# Pairing a minibinder with a strand of PurS

An exposed β-strand poses two chemical problems at once. Its backbone amides and carbonyls need partners in the correct register, while the side chains around it, here a mixture of charged and nonpolar groups, need a complementary surface. The target is PurS, a subunit of phosphoribosylformylglycinamidine synthase from an unclassified Synechococcus, and the binder is a miniprotein of 72 residues. All structures and outcomes described here are computed predictions, plausible but untested by experiment.

Target sequence: MLRFVARVQVQLRPSVLDPAGEATKAAANRLGISGLQKLRIGKAIELELEAANREEAMASVELLSDRLLANPVIENWSVVLEQME

Starting binder: SRIYRLKAVEAKEKKDGFYTIYLFFEDEEGNKVAVALGNIEAKSEEELEEILKEYEKYIGRTLEEVLKVINQ

Backbone model:
């Protein structure tokens, strides 16, 4: 068994409105921050797993990301997978 | 510190109109890093090809450079 680190990012697709991001942008304006053109909120997840190989590790992290970490209707995800020494 | 460079870009269809895009990186010693971009929508084969071509422009570029593009 090999050990892997995966860093997963989950974000709303560009075409999807981000109400939390818009609310945060409005609050930042009231705080006195001007010039904010765009603010979008996402999730960053770091995990470690054991697998027989990189392909199996990636398949497991893709399943986790697509079925549990992201809402596949409105969110994209990305994974950076690195084998631990 | 290791410098990984993009070597290959691939796509796999998950479900009609939705894809996973894979970016494969290697350093000079043959160590590997893989990136997967999941739940990517492409409304046509032409749109998918355009998306792939954008990532393929970065073949030879470092992982750090490509991650900045992905995380924009």
């Amino acid at each position: 068994m090999l050990r892997f680190v995966a860093r997963v990012q989950v974000q709303l697709r560009p075409s999807v409105l981000d109400p939390a991001g818009e609310a945060t942008k409005a609050a930042a304006n009231r705080l006195g921050i001007s010039g904010l053109q765009k603010l979008r909120i996402g999730k960053a997840i770091e995990l470690e797993l054991e697998a027989a190989n990189r392909e199996e590790a990636m398949a497991s992290v893709e399943l986790l990301s697509d079925r549990l970490l992201a809402n596949p209707v409105i969110e994209n995800w990305s994974v950076v997978l690195e084998q631990m020494e | 510190s290791r410098i990984y460079r993009l070597k290959a870009v691939e796509a796999k269809e998950k479900k009609d109109g939705f894809y996973t895009i894979y970016l494969f990186f290697e350093d000079e010693e043959g160590n590997k890093v893989a990136v997967a971009l999941g739940n990517i929508e492409a409304k046509s084969e032409e749109e998918l090809e355009e998306i792939l071509k954008e990532y393929e422009k970065y073949i030879g570029r470092t992982l750090e450079e490509v991650l900045k593009v992905i995380n924009q």

The binder's third strand runs alongside the target strand, with binder A34, A36 and G38 forming backbone hydrogen bonds to target L81, V79 and W77, respectively. A neighbouring target helix presents R54, M58, E62 and D66. Each step modifies the template, meaning the best design so far, and a change is carried forward only if it improves predicted binding.

## Step 1: N39I

With N39I in place, the binder is predicted to bind about as well as before. In the loop after the third strand, binder N39 hydrogen-bonds to the backbone of target P72 and E75. Isoleucine gives up those bonds and rests against target P72 and W77, so nonpolar contact may offset the polar loss. Binder K14 also switches its salt bridge from target D66 to E62.

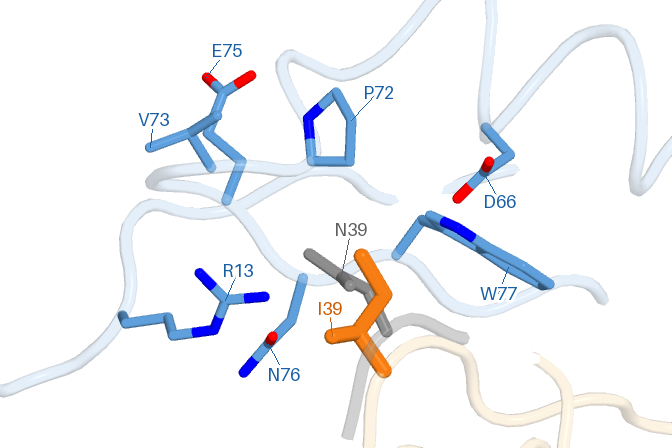
N39I near target P72, E75 and W77, with the old side chain in gray, the new one in orange and target residues in blue. These views use one predicted model apiece and draw its polar contacts as dashes; only those that persist from model to model count as bonds in the text.

## Step 2: V35I

V35I yields a binder of much the same predicted strength as the template. Both side chains reach from the third strand to target V80, and both are nonpolar and β-branched, which suits a strand. The extra carbon brings no evident benefit, although binder A36 now meets target E62.

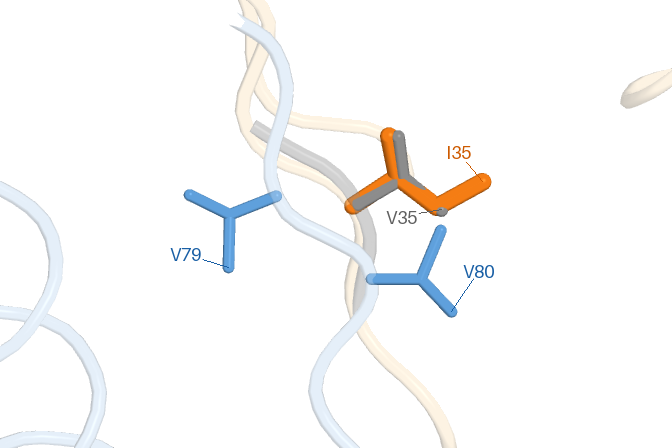
V35I beside target V79 and V80.

## Step 3: K32E/V33L

When K32E/V33L is introduced, predicted binding improves, and the pair enters the template. On the third strand, binder K32 lies against target R54, placing two positive groups together, whereas glutamate forms a salt bridge with it. Leucine at 33 keeps valine's contact with target E82 and also reaches V80, while binder Y4 gains a hydrogen bond to target E82. Charge complementarity is an attractive explanation, but this step cannot separate the two changes.

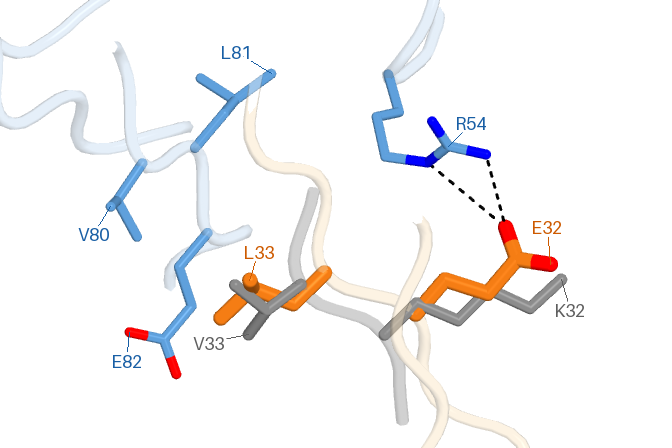
K32E/V33L with target R54, V80, L81 and E82.

## Step 4: Y4M

In this model, Y4M appears to leave the binder worse at binding the target. Binder Y4, in the N-terminal loop, hydrogen-bonds to target E82. Methionine has no hydroxyl to offer a carboxylate and finds no lasting contact, which probably accounts for the decline.

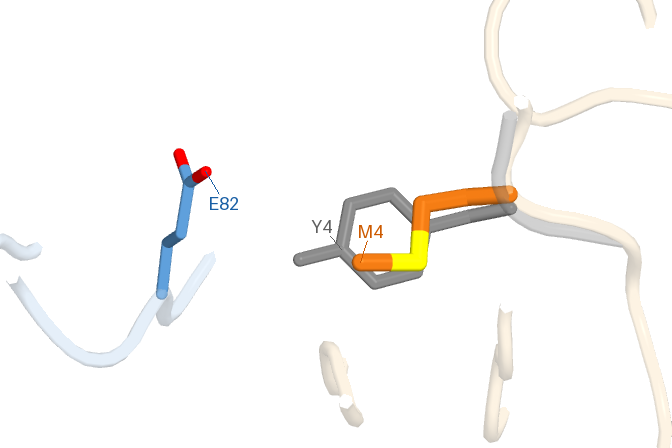
Y4M and target E82.

## Step 5: F18Y

With F18Y, the modelled binder holds the target about equally well. Binder F18, on the second strand, only grazes target R13, and tyrosine settles more fully against it. This peripheral contact seems to be worth little, and the template keeps phenylalanine.

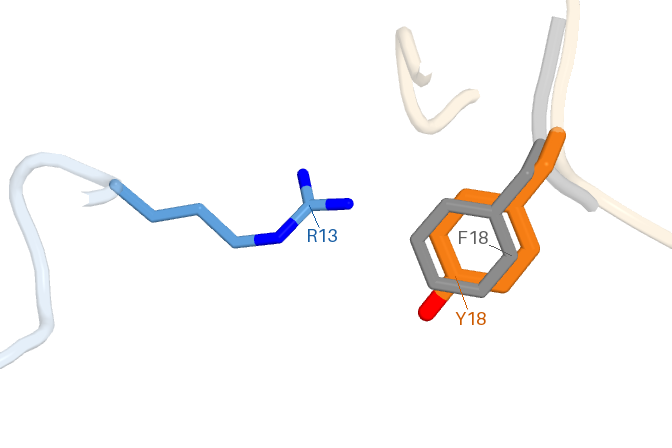
F18Y next to target R13.

## Step 6: A34I/N39I

A34I/N39I yields what is predicted to be a looser binder. Isoleucine at 34 retains the backbone bond to target L81 and adds contact with target R54 and M58. Isoleucine at 39 touches target P72 and W77 but loses the hydrogen bonds to R13, P72 and E75. Since N39I alone is neutral in step 1, suspicion falls on the fit of the branched side chain at 34, although the template has since changed and the contacts do not settle the matter.

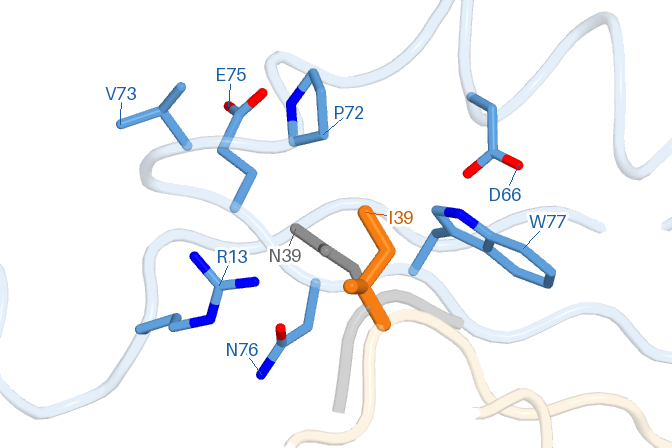
The N39I change of this pair, near target R13, P72, E75 and W77.

## Step 7: K14T

When K14T is introduced, computed binding holds steady. Binder K14 extends from the first strand to form a salt bridge with target D66, while the shorter threonine makes no persistent contact. The bridge apparently contributes little, as is common when ion pairs must compete with water.

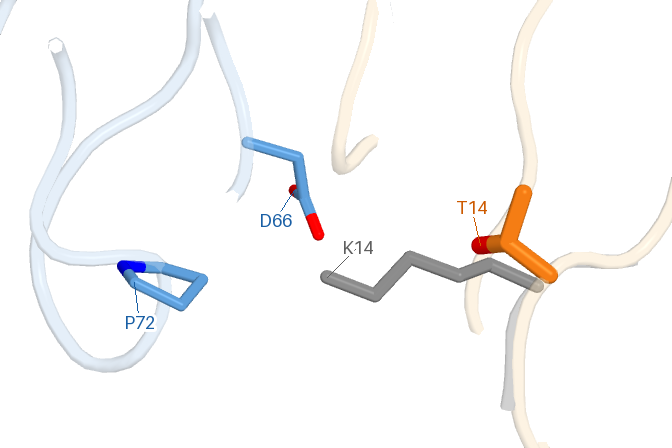
K14T with target D66 and P72.

## Step 8: F24H

In this model, F24H appears to weaken binding. The phenyl ring of binder F24, on the second strand, lies against target R54. The smaller, more polar histidine does not maintain that contact, and the bond from binder Y4 to target E82 also disappears. Either loss could contribute.

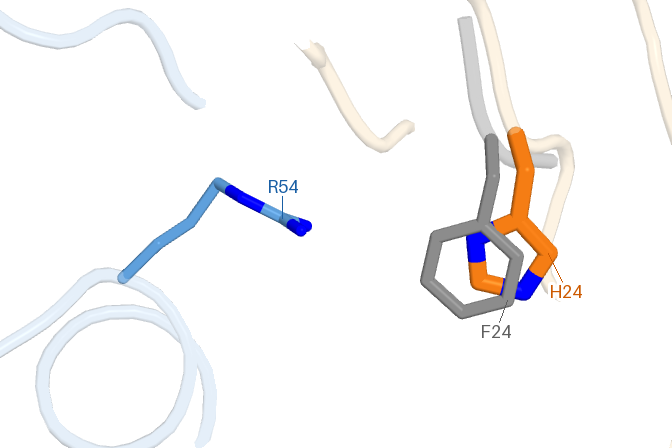
F24H beside target R54.

## Step 9: E32K/N39M

With E32K/N39M in place, the binder is expected to bind far worse. Lysine at 32 forfeits the salt bridge to target R54 and scarcely contacts it. Methionine at 39 still touches target P72 but makes none of asparagine's hydrogen bonds, and binder K14 moves from target D66 to E62. The charge reversal is a likely cause, though methionine may share the cost.

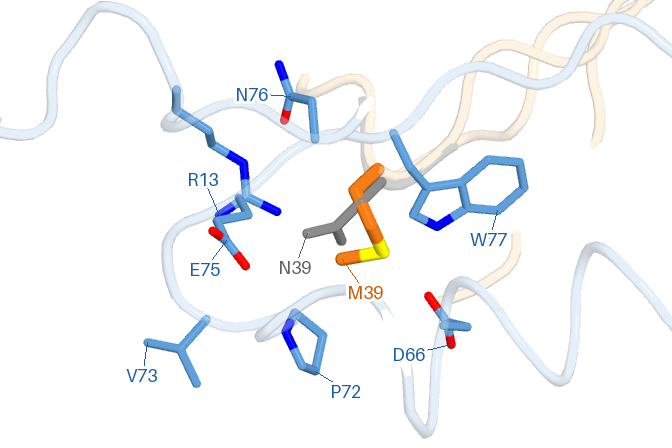
The N39M change of this pair, near target R13, D66, P72 and E75.

## Step 10: E32K/L67A

E32K/L67A yields a far looser binder in the prediction. Lysine at 32 now lies against target R54, again without a salt bridge. Alanine at 67, in the binder's second helix, removes a glancing contact with target V80 and may also loosen the binder's own packing. E32K is common to this large loss and the previous one, which implicates the charge at 32 without isolating it.

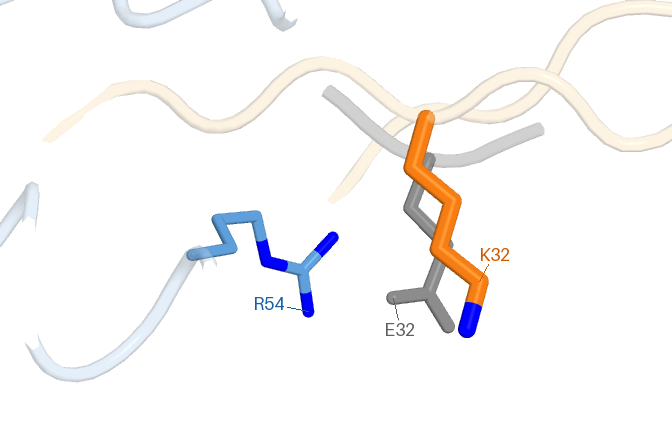
The E32K change of this pair, with target R54.

## Step 11: V35H

When V35H is introduced, predicted binding declines sharply. Histidine contacts target V80 just as valine does, so the contacts alone do not explain the loss. Given that isoleucine is tolerated, a reasonable inference is that this strand position needs an aliphatic side chain and accommodates a polar ring poorly.

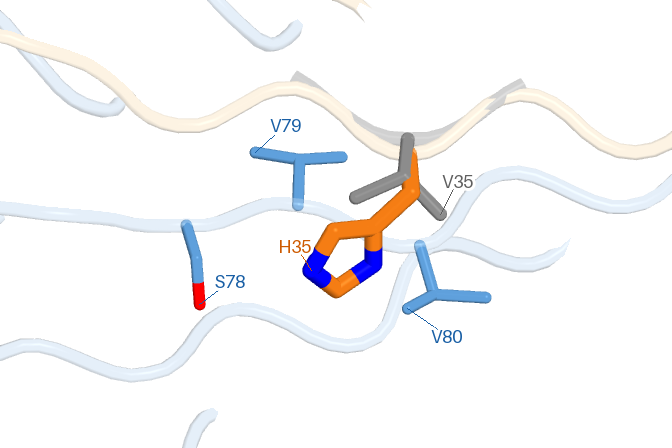
V35H opposite target S78, V79 and V80.

## Step 12: A34W

In this model, A34W appears to make the binder better at binding, and it joins the template. Tryptophan preserves alanine's backbone bond to target L81 and spreads over R54, E55 and M58 of the target helix. Binder E32 also gains a backbone hydrogen bond with target R54. Isoleucine reaches this helix too, in the weaker design of step 6, so the benefit may depend on the broad, flat shape of the indole more than on added bulk.

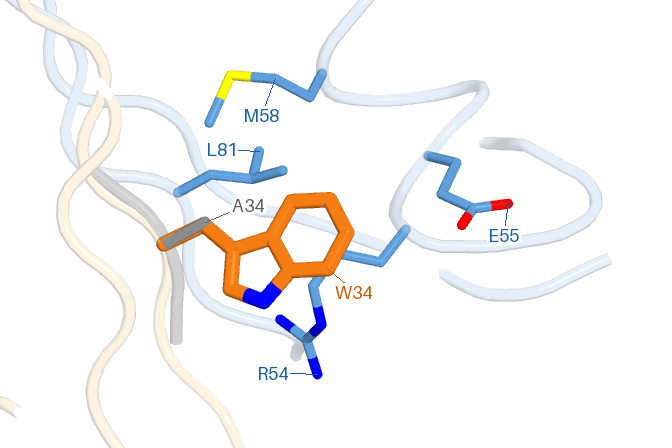
A34W with target R54, E55, M58 and L81.

## Step 13: A36P

With A36P in place, the binder is predicted to bind much more weakly. Alanine's side chain touches target M58; proline adds target E62, W77 and V79, and a backbone bond to V79 survives. However, binder E32 loses both its links to target R54, and binder Y4 lets go of target E82. Proline lacks an amide hydrogen and restricts the backbone, so in the middle of the pairing strand it probably distorts the wider interface.

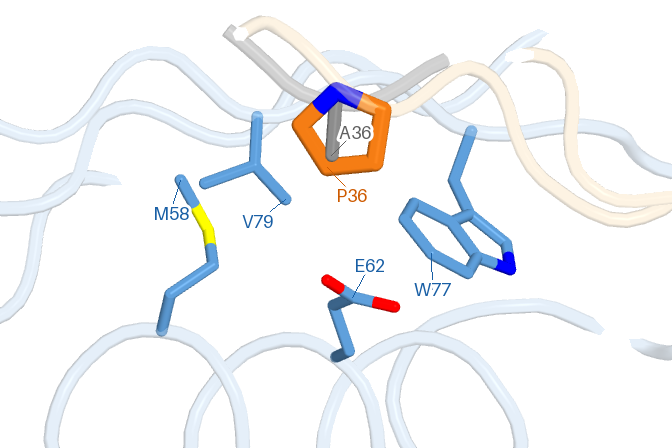
A36P among target M58, E62, W77 and V79.

## Step 14: K14E

K14E yields a binder computed to be roughly equivalent to the template. The salt bridge to target D66 is lost, the new carboxylate sits near the like-charged target E62, and binder N39 loses its backbone bond to target R13. Tolerance of both threonine and glutamate suggests that charge at 14 matters little.

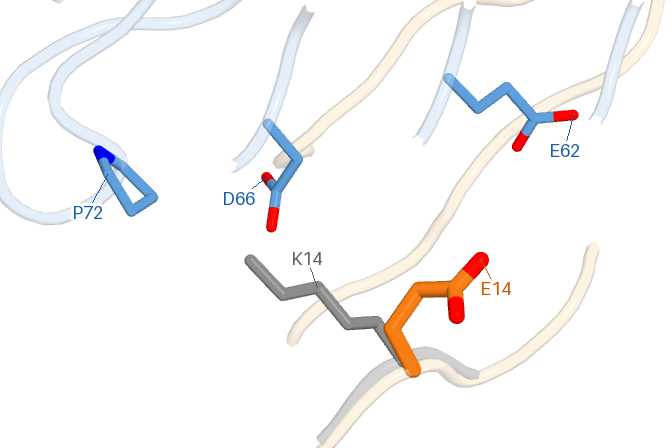
K14E near target E62, D66 and P72.

## Step 15: N39P

When N39P is introduced, modelled binding improves, and the template takes on the proline. The hydrogen bonds from this position to target R13, P72 and E75 all vanish, leaving only packing against P72. Contacts gather instead around target E62, which gains a hydrogen bond from binder T20, contact with binder A36, and the K14 salt bridge previously made to target D66. Placed just beyond the strand, proline may fix the loop in a shape that seats the sheet better against the target helix.

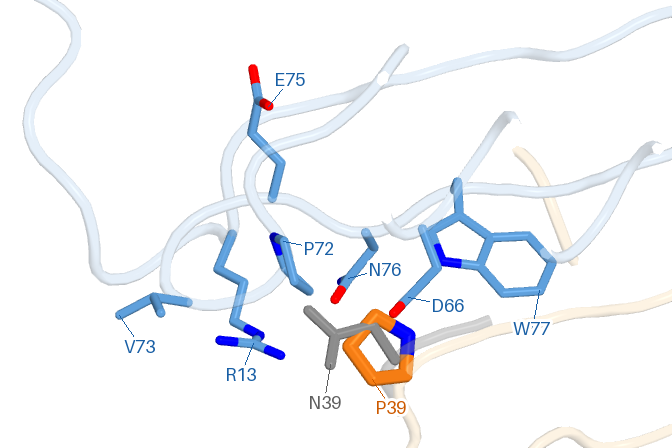
N39P with target R13, D66, P72 and E75.

## Step 16: L33Y/N71D

In this model, L33Y/N71D appears to leave binding far weaker. Tyrosine at 33 meets target V80 and E82, as leucine does. Aspartate at 71, in the binder's second helix, loses a faint contact with target Q9, and binder A36 parts from target E62. These small differences do not explain so large a decline, which could stem from the bulkier ring, the new charge or both.

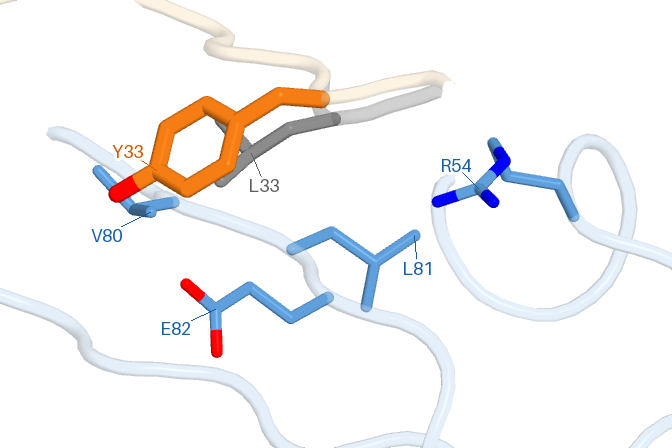
The L33Y change of this pair, with target R54, V80, L81 and E82.

## Step 17: R2N

With R2N, predicted binding is about the same. Binder R2, in the N-terminal loop, forms a salt bridge with target E85 in the starting design but has no stable partner in the present template. Asparagine finds none either, so there seems little to lose or gain.

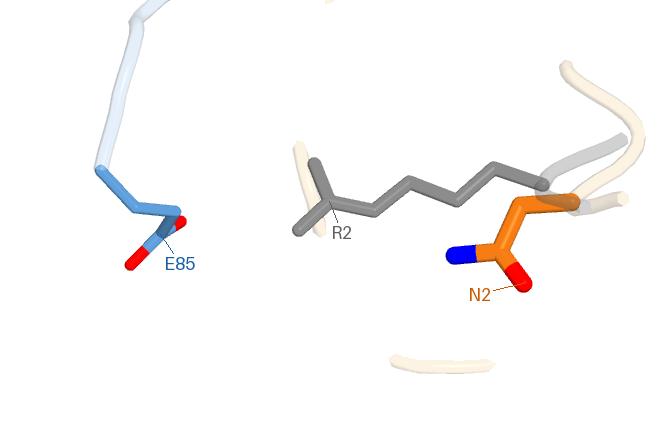
R2N and target E85.

## Step 18: P39Q

P39Q yields a binder that is expected to be looser. Where proline touches only target P72, glutamine also reaches target N76 and W77 and makes hydrogen bonds with R13 and D66. Yet binder T20 and A36 both lose contact with target E62. This supports the inference that the loop's shape matters more than the extent of its own contacts.

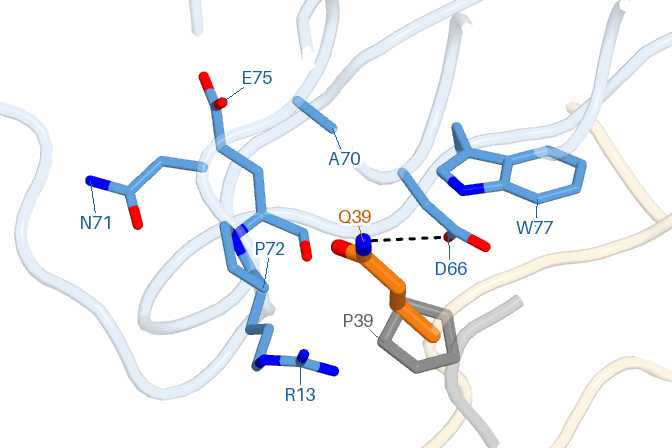
P39Q among target R13, D66, P72 and W77.

## Step 19: R2G

When R2G is introduced, computed binding stays level. Neither arginine nor glycine engages the target consistently from this loop position. As with asparagine, the result suggests that the side chain is dispensable for binding, and the template remains as it is.

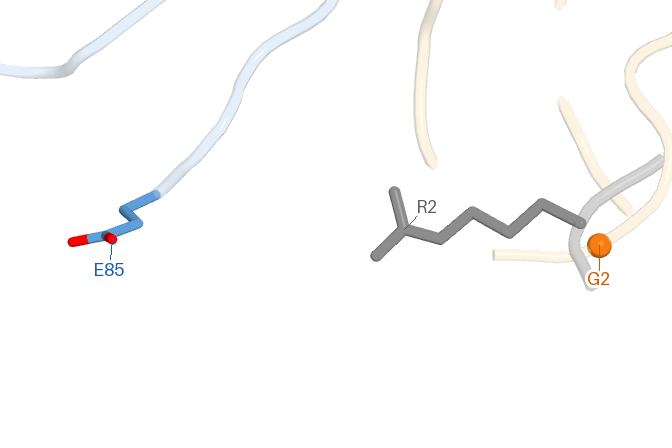
R2G and target E85.

## The resulting design

The best design is the template from step 15, which carries K32E/V33L/A34W/N39P. It is predicted to bind far better than the starting binder, and its interface is modelled with confidence.

Final binder: SRIYRLKAVEAKEKKDGFYTIYLFFEDEEGNELWVALGPIEAKSEEELEEILKEYEKYIGRTLEEVLKVINQ

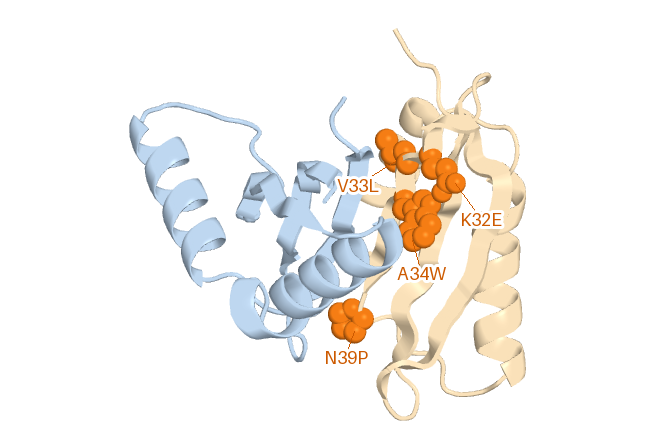
The final complex, with the target in pale blue, the binder in pale orange and the side chains of K32E/V33L/A34W/N39P as orange spheres.

## What PurS asks of a binder

The predictions favor an uninterrupted edge strand, with binder positions 34, 36 and 38 bonded through the backbone to target L81, V79 and W77. Proline is strongly disfavored within that strand at 36, but preferred in the loop at 39, where it accompanies fuller contact between the binder's sheet and target E62.

Around target R54, the favored binder has glutamate at 32, phenylalanine at 24 and tryptophan at 34, the last also covering target E55 and M58. Against target V80, it has aliphatic residues: leucine at 33 and valine or isoleucine at 35. Hydroxyl groups serve the target's carboxylates, with binder Y4 bonding to target E82, and binder T20 and Y22 to target E62. Binder positions 2, 14 and 18 tolerate the changes tried.

The predictions argue against histidine at 24 or 35 and against losing the tyrosine at 4. Lysine at 32 is also suspect, as, less clearly, are tyrosine at 33 and isoleucine at 34, though all three are judged only from paired changes. Overall, they favor added contact only where it preserves the strand pairing and the hold on the target helix.